Side-chain changes in a minibinder against a polymerase beta nucleotidyltransferase domain

The starting design is a 92-residue minibinder directed at a polymerase beta nucleotidyltransferase domain-containing protein from Methanomicrobia. All structures and outcomes here are computed predictions, with no laboratory measurement behind them.

Target sequence: MINIEEKTDLEKIVNAALKEISSVESIYLFGSIAKGEENKKSDYDIAVIVREYPEKDLDKIARIRYSLLRKIKRPLEVLLIGMDDLEYSSPFLYEIYHASRLLYGTDILIRCKNIVENIRPIIAEGNKVGYHV

Starting binder sequence: NSDISEEEVQKILEKASGDDYVFILNKKLKEVYILFNGELIKAENPKKSEVRKVMALFAKLNRDLKKAKSDEEKKEVYKEFAEEAMEILGLN

The two are predicted to dock like this:
């Protein structure tokens, strides 16, 4: 469950990302918080879906992180994903499709059902440990 | 978030065929295994951001393989994937 402080932090993160990156289609929270598995040390894991990769993307990510330094309660991890990459299978697509929360923009992951159905998790000792992609 | 034994990892890797792409992530990010085209990349204690970038890189691999028109082009696509994955994981 996302509490009030976390909701406020996520709004700050969305606003910072939109300030730095003009080609944003959607922003998703993923990782342990989206799965309900977080602890006190867990990051905000943010996927920024872009219509095209911005120039100097590493600098832009750094500016987003720096602008939020000491303003949010958890460390911030940002991953840029091109919209075209969502048309192809990957372990990351499987992860975000099954455990994410839309923070901003279009819910584009709903288009990925057919692709994700072809990604086969590897089960060992009753647990998912990997993927056949 | 479960761990698996090294024995179980080896069994999975032995059962994988050369055409299947296998990505295995040990709980706590202690070990990541990538098997593709008969090649194996193993990373010990990768950063979470590195693992996520490699997980996403498979989309580019699959896109490039779909565009490849010959076995020689496929070999080049696999080579590029291996180089990029190793760069991300700091293994070069």
């Amino acid at each position: 469950m996302i509490n009030i402080e976390e909701k406020t932090d996520l709004e700050k993160i969305v606003n910072a990302a939109l300030k730095e990156i003009s080609s944003v289609e959607s922003i998703y929270l993923f990782g342990s918080i989206a799965k309900g598995e977080e602890n006190k040390k867990s990051d905000y894991d943010i996927a920024v879906i872009v219509r095209e990769y911005p120039e100097k993307d590493l600098d832009k990510i750094a500016r987003i992180r720096y602008s939020l330094l000491r303003k949010i309660k958890r460390p911030l991890e940002v991953l840029l994903i091109g919209m075209d990459d969502l048309e192809y299978s990957s372990p990351f697509l499987y992860e975000i499709y099954h455990a994410s929360r839309l923070l901003y923009g279009t819910d584009i992951l709903i288009r990925c059902k057919n692709i994700v159905e072809n990604i086969r998790p590897i089960i060992a000792e009753g647990n998912k440990v990997g993927y056949h992609v | 978030n479960s761990d698996i034994s090294e024995e179980e990892v080896q069994k999975i890797l032995e059962k994988a065929s050369g055409d299947d792409y296998v990505f295995i992530l040990n709980k706590k990010l202690k070990e990541v295994y990538i098997l593709f085209n008969g090649e194996l990349i193993k990373a010990e204690n990768p950063k979470k951001s590195e693992v996520r970038k490699v997980m996403a890189l498979f989309a580019k691999l699959n896109r490039d393989l779909k565009k490849a028109k010959s076995d020689e082009e496929k070999k080049e696509v696999y080579k590029e994937f291996a180089e990029e994955a190793m760069e991300i994981l700091g293994l070069n």

The binder's first strand and the preceding loop form backbone hydrogen bonds with target V129, Y131 and V133. Its second helix runs from target F30, D43 and D45, across P91 and F92, to D85 and Y88, while its N-terminal segment lies by target I122, E125 and V129. All changes are to the binder, and the partners named for them belong to the target. Each mutant is compared with the parent, the best design up to that point.

1. P46→V + R52→Y. P46 has no lasting partner, whereas R52 lies against F30 and forms a salt bridge with D45. The mutant ranks level with the parent and is not kept. V46 stays clear of the target, and Y52 contacts F30 and F92, so aromatic packing may offset the lost bridge.

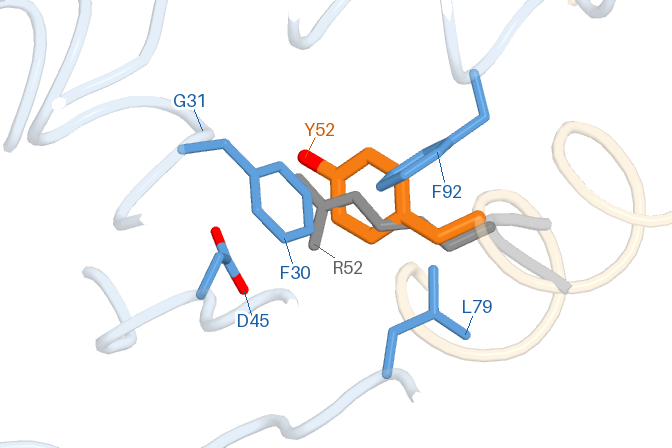
R52→Y near target F30, D45 and F92, with the old side chain gray, the new one orange and target residues blue. In every panel, a dashed line is a polar contact in that particular model; the discussion ignores those that don't recur across predictions.

2. V22→I + F58→Y. In the strand, V22 grazes I122, Y131 and H132; in the second helix, F58 rests on S90, P91 and V133. The pair is computed to be neutral, and the parent stands. I22 settles against H132, and Y58 keeps all the ring's partners, apparently with room for its hydroxyl.

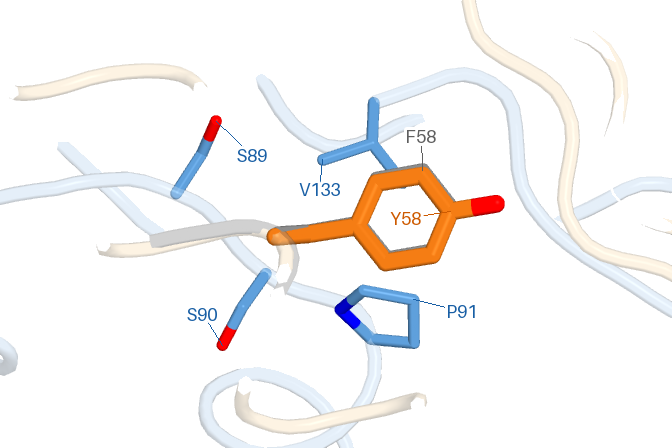
F58→Y beside target S90, P91 and V133.

3. E8→Y + D20→H. E8, in the first helix, presses against the similarly charged E125, and loop residue D20 brushes R120 and H132. Predicted binding is essentially unchanged, so neither is adopted. Y8 contacts A124 and H20 has no regular partner. Removing the charge conflict in this way brings no evident gain.

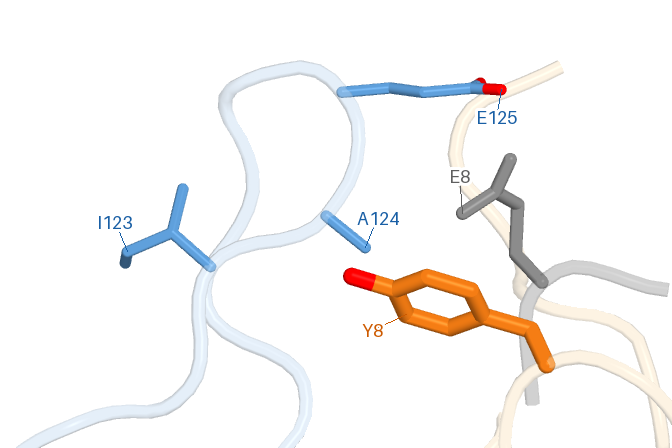
E8→Y with target A124 and E125.

4. E8→G + A56→L. E8 again starts against E125, and A56, in the second helix, touches F92. This mutant is predicted to bind more tightly and becomes the parent. L56 reaches I81 as well as F92. G8 hardly meets E125, while binder S5 gains hydrogen bonds to E125 and binder D3 a backbone hydrogen bond to N127. Fuller hydrophobic packing, a closer N-terminus or both could be responsible.

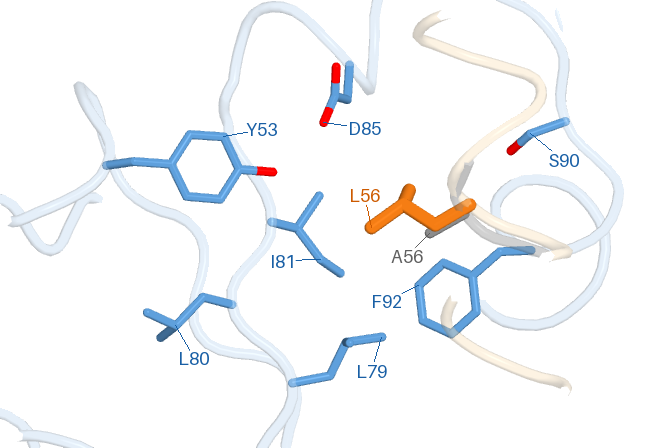
A56→L among target L79, I81, D85 and F92.

5. M55→N + F58→M. M55 covers P91 and F92, and its helical neighbor F58 spans S90, P91 and V133. The combination is expected to hurt and is dropped. N55 keeps both partners but brings a polar amide to a nonpolar surface, and M58 retains only P91. Either could weaken this hydrophobic patch.

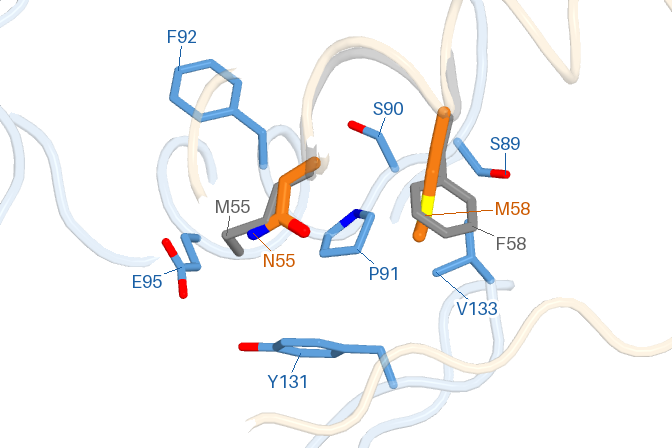
M55→N + F58→M with target S90, P91, F92 and V133.

6. I4→L + K48→Y. In the N-terminal loop, I4 contacts A124 and V129; in the second helix, K48 forms salt bridges with D43 and D45. The mutant ranks lower and is set aside. L4 loses A124, Y48 finds no stable partner, and the hydrogen bonds from binder D3 and S5 disappear. A loosened N-terminus is a plausible cause, though the lost bridges cannot be excluded.

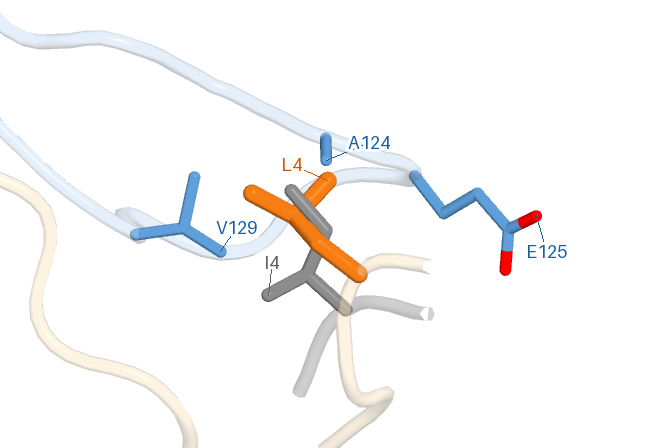
I4→L near target A124, E125 and V129.

7. I24→V + F58→Y. Strand residue I24 only skims V129 and G130, while F58 sits on S90, P91 and V133. No real difference is predicted, and the parent is retained. V24 rests against V129, and Y58 again preserves the ring's contacts, suggesting that either aromatic residue serves.

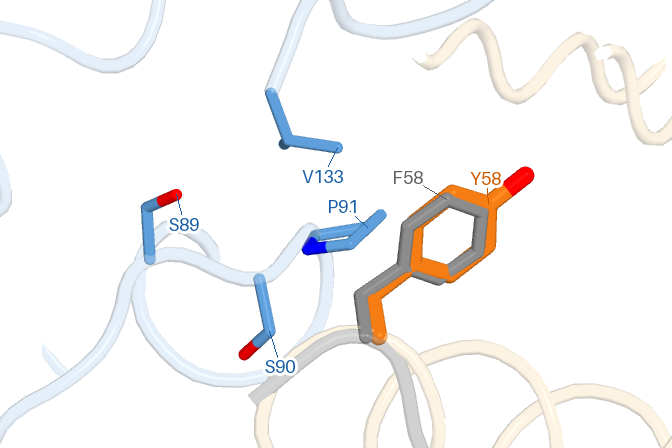
F58→Y alongside target S89, S90, P91 and V133.

8. Y21→Q + E72→K. Y21 pairs with V133 through its backbone, and E72, in the third helix, makes no persistent target contact. The result is expected to be a stronger binder, and both changes pass into the parent. Q21 keeps the backbone hydrogen bond and K72 remains off the interface, so the contacts do not explain the gain.

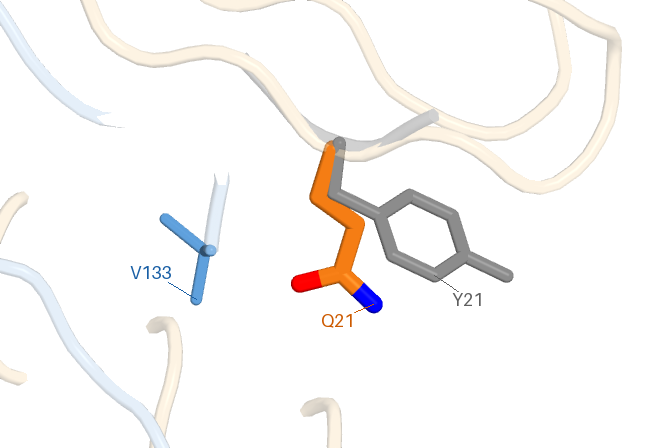
Y21→Q next to target V133.

9. I12→L + F58→V. I12, in the first helix, leans on I122, and F58 bridges S90, P91 and V133. These changes are computed to be unfavorable and are discarded. L12 still meets I122, but V58 falls short of V133, and binder M55 loses a contact with E95 seen in the parent. As with methionine at 58, losing the ring's reach may be the cost.

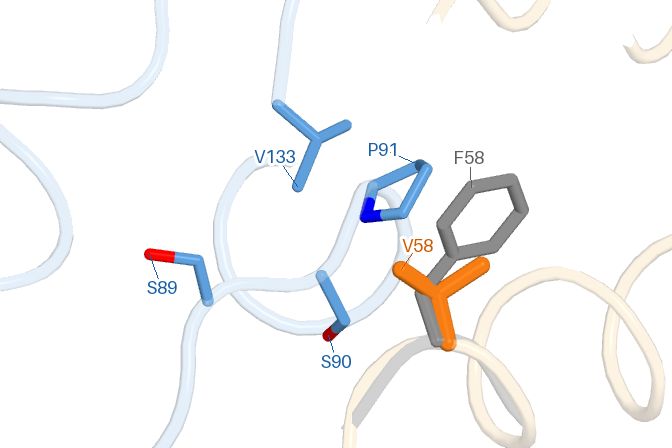
F58→V with target S90, P91 and V133.

10. I12→E + R52→K. I12 touches I122, and R52 contacts F30 and pairs with D45. The mutant ranks about the same and does not replace the parent. E12 stays against I122, and K52 keeps F30 and the salt bridge. Binder K48 loses its bridges to D43 and D45, which suggests they are dispensable here.

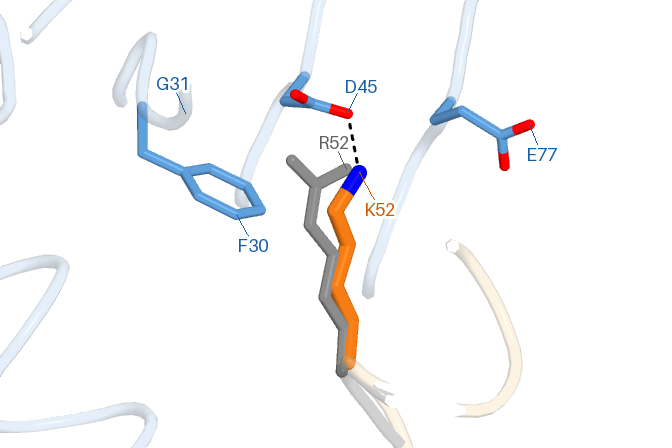
R52→K near target F30, D45 and E77.

11. R52→K + R63→L. R52 engages F30 and D45; further along the helix, R63 forms a salt bridge with D85 and lies against Y88. The computed effect is negligible, leaving the parent in place. K52 behaves as before, and binder K48 again loses its bridges. L63 gives up D85 but keeps Y88, so nonpolar contact may suffice there.

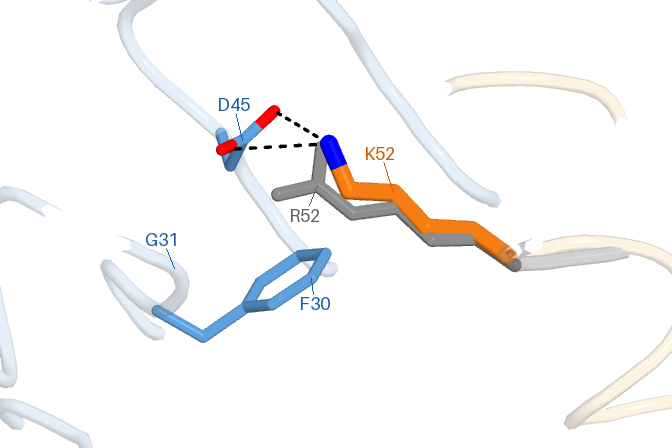
R52→K beside target F30, G31 and D45.

12. S5→N + R63→W. S5 hydrogen-bonds to E125 through both backbone and side chain, and R63 meets D85 and Y88. This mutant is predicted to bind more weakly and is not carried forward. W63 keeps Y88, but N5 disengages and binder D3 loses its bond to N127. Since the D85 bridge was lost harmlessly in the previous mutant, the N-terminus is the likelier cause, although tryptophan's bulk may contribute.

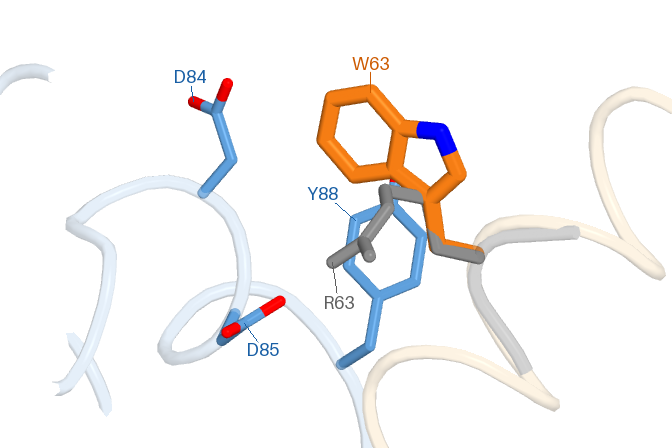
R63→W with target D84, D85 and Y88.

13. F23→L + R52→H. F23 touches P91 and pairs with the backbone of Y131, while R52 holds F30 and D45. The pair is expected neither to help nor to hurt, and is not kept. L23 preserves both interactions, and both it and binder M55 gain side-chain contact with Y131. H52 retains only F30, again suggesting that its salt bridge is not essential.

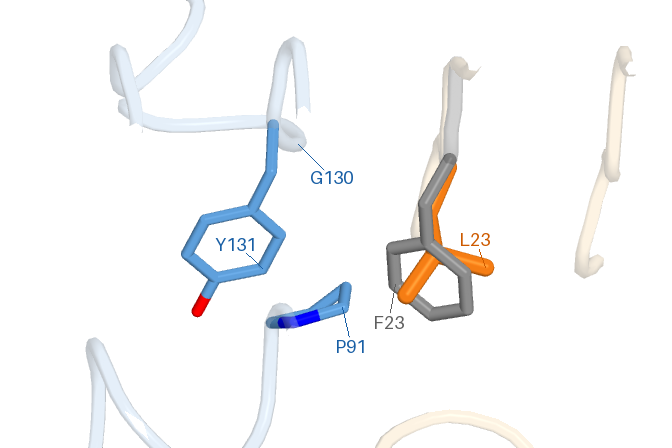
F23→L near target P91, G130 and Y131.

14. K60→D + R63→H. In the second helix, K60 lightly touches D85, and R63 contacts both D85 and Y88. The ranking hardly moves, and the parent remains. D60 puts negative charge near D85, while H63 keeps only Y88. Charge pairing appears to matter little at this edge.

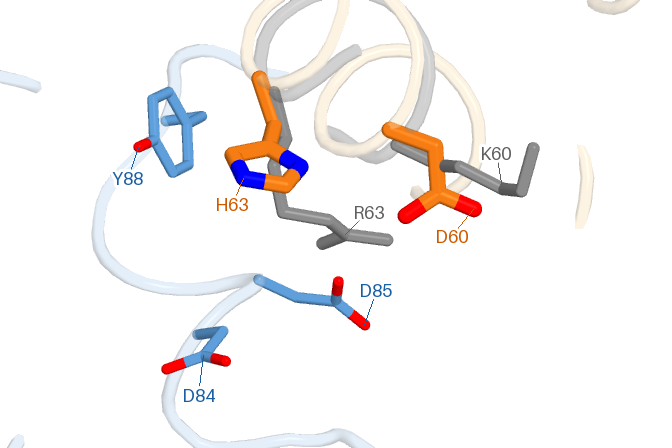
K60→D + R63→H by target D84, D85 and Y88.

15. Q21→N + L25→M. Q21 and L25 make backbone hydrogen bonds with V133 and V129, respectively. The mutant is predicted to bind much like the parent and is not adopted. Both bonds survive, as is reasonable for main-chain pairing. N21 adds packing and a further hydrogen bond to V133, without evident benefit.

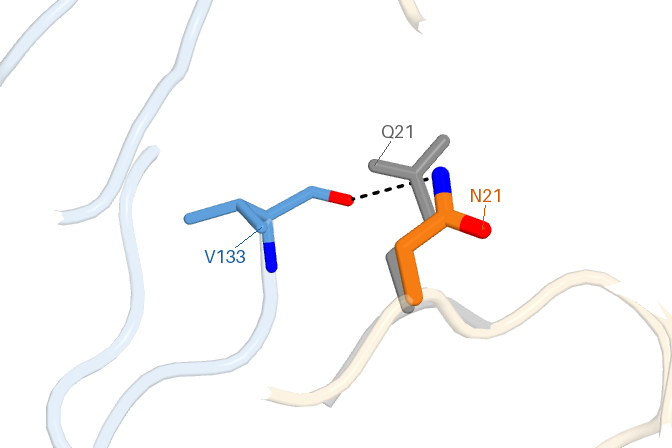
Q21→N beside target V133.

16. M55→V + A59→K. M55 extends over P91, F92 and E95, and A59, one turn later, sits against D85. The mutant is expected to be a far weaker binder and is rejected. K59 gains a salt bridge with D85, but V55 loses E95, binder L56 loses I81, and binder R52 no longer packs against D45. A long residue at 59 or a short, branched one at 55 may unseat the helix.

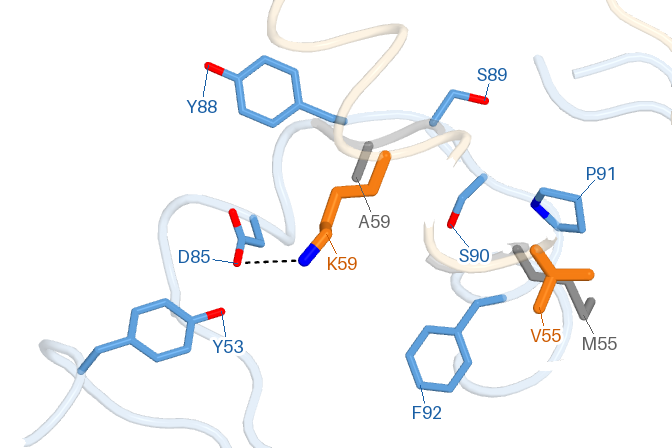
M55→V + A59→K with target D85, P91 and F92.

17. I24→N + N62→Y. I24 makes glancing contact with V129 and G130, and N62, in the second helix, hydrogen-bonds to the backbone of S89. The pair is computed to be strongly unfavorable, and the parent stays. N24 bonds to the V129 backbone; Y62 trades its S89 bond for one to V133 and contacts Y88, S89 and V133. The added contacts do not explain the drop. A polar residue at 24 might destabilize the binder's strand, or tyrosine might crowd the site.

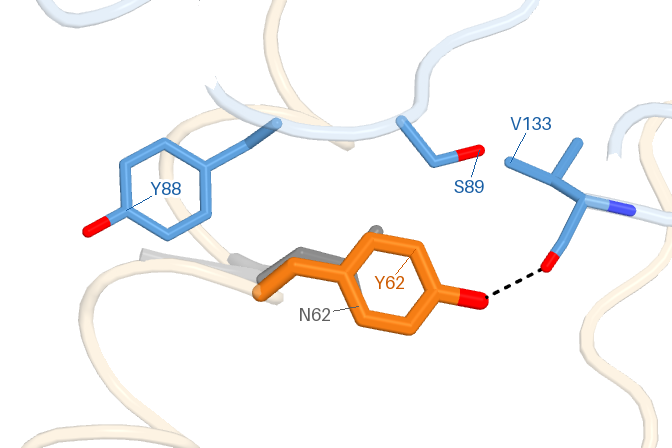
N62→Y among target Y88, S89 and V133.

18. Q21→L + L56→V. Q21 pairs with the V133 backbone, and L56 contacts I81 and F92. The mutant ranks alongside the parent and is not taken up. L21 keeps the backbone bond and adds side-chain contact with V133. V56 exchanges I81 for D85 but holds F92, so reaching I81 seems optional.

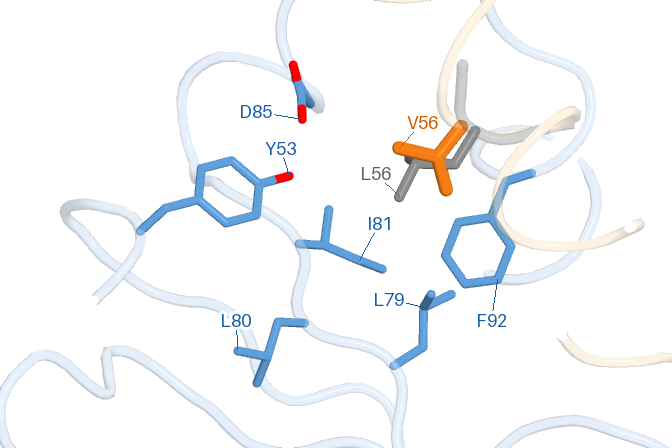
L56→V near target I81, D85 and F92.

The best design overall is mutant 8, which carries E8→G + Y21→Q + A56→L + E72→K. It ranks higher than the start, and its interface is predicted with confidence.

Final binder sequence: NSDISEEGVQKILEKASGDDQVFILNKKLKEVYILFNGELIKAENPKKSEVRKVMLLFAKLNRDLKKAKSDKEKKEVYKEFAEEAMEILGLN

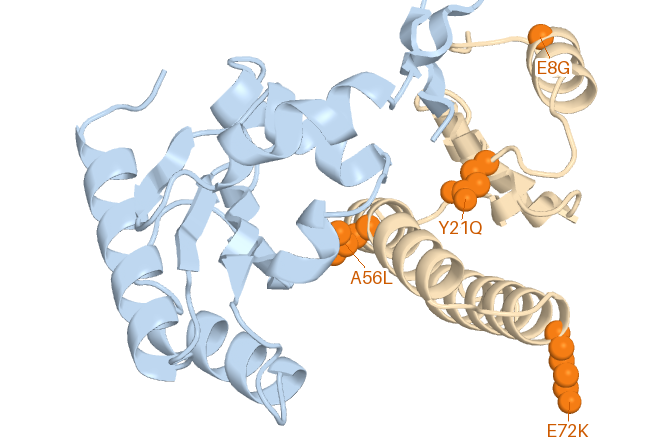
The final complex, with the target pale blue, the binder pale orange and side chains that differ from the start as orange spheres.

Because every change came paired, the preferences are inferences. The predictions favor backbone pairing of binder positions 21, 23 and 25 with target V133, Y131 and V129, with some freedom of side chain. In the second helix, they favor a nonpolar face over target P91 and F92: methionine at 55, leucine or valine at 56, and phenylalanine or tyrosine at 58. Small alanine at 59 and asparagine at 62, bonded to target S89, are best retained. At the N-terminus, they favor I4 and S5, with glycine at 8, set against target A124, E125 and N127.

The salt bridges from binder positions 48, 52 and 63 appear negotiable, and every residue tried at 52 and 63 still touches target F30 and Y88, respectively. The predictions argue against detaching the N-terminus, removing the ring at 58 or shortening 55. The largest predicted losses accompany valine at 55 with lysine at 59, and asparagine at 24 with tyrosine at 62, even though both mutants gain polar contacts.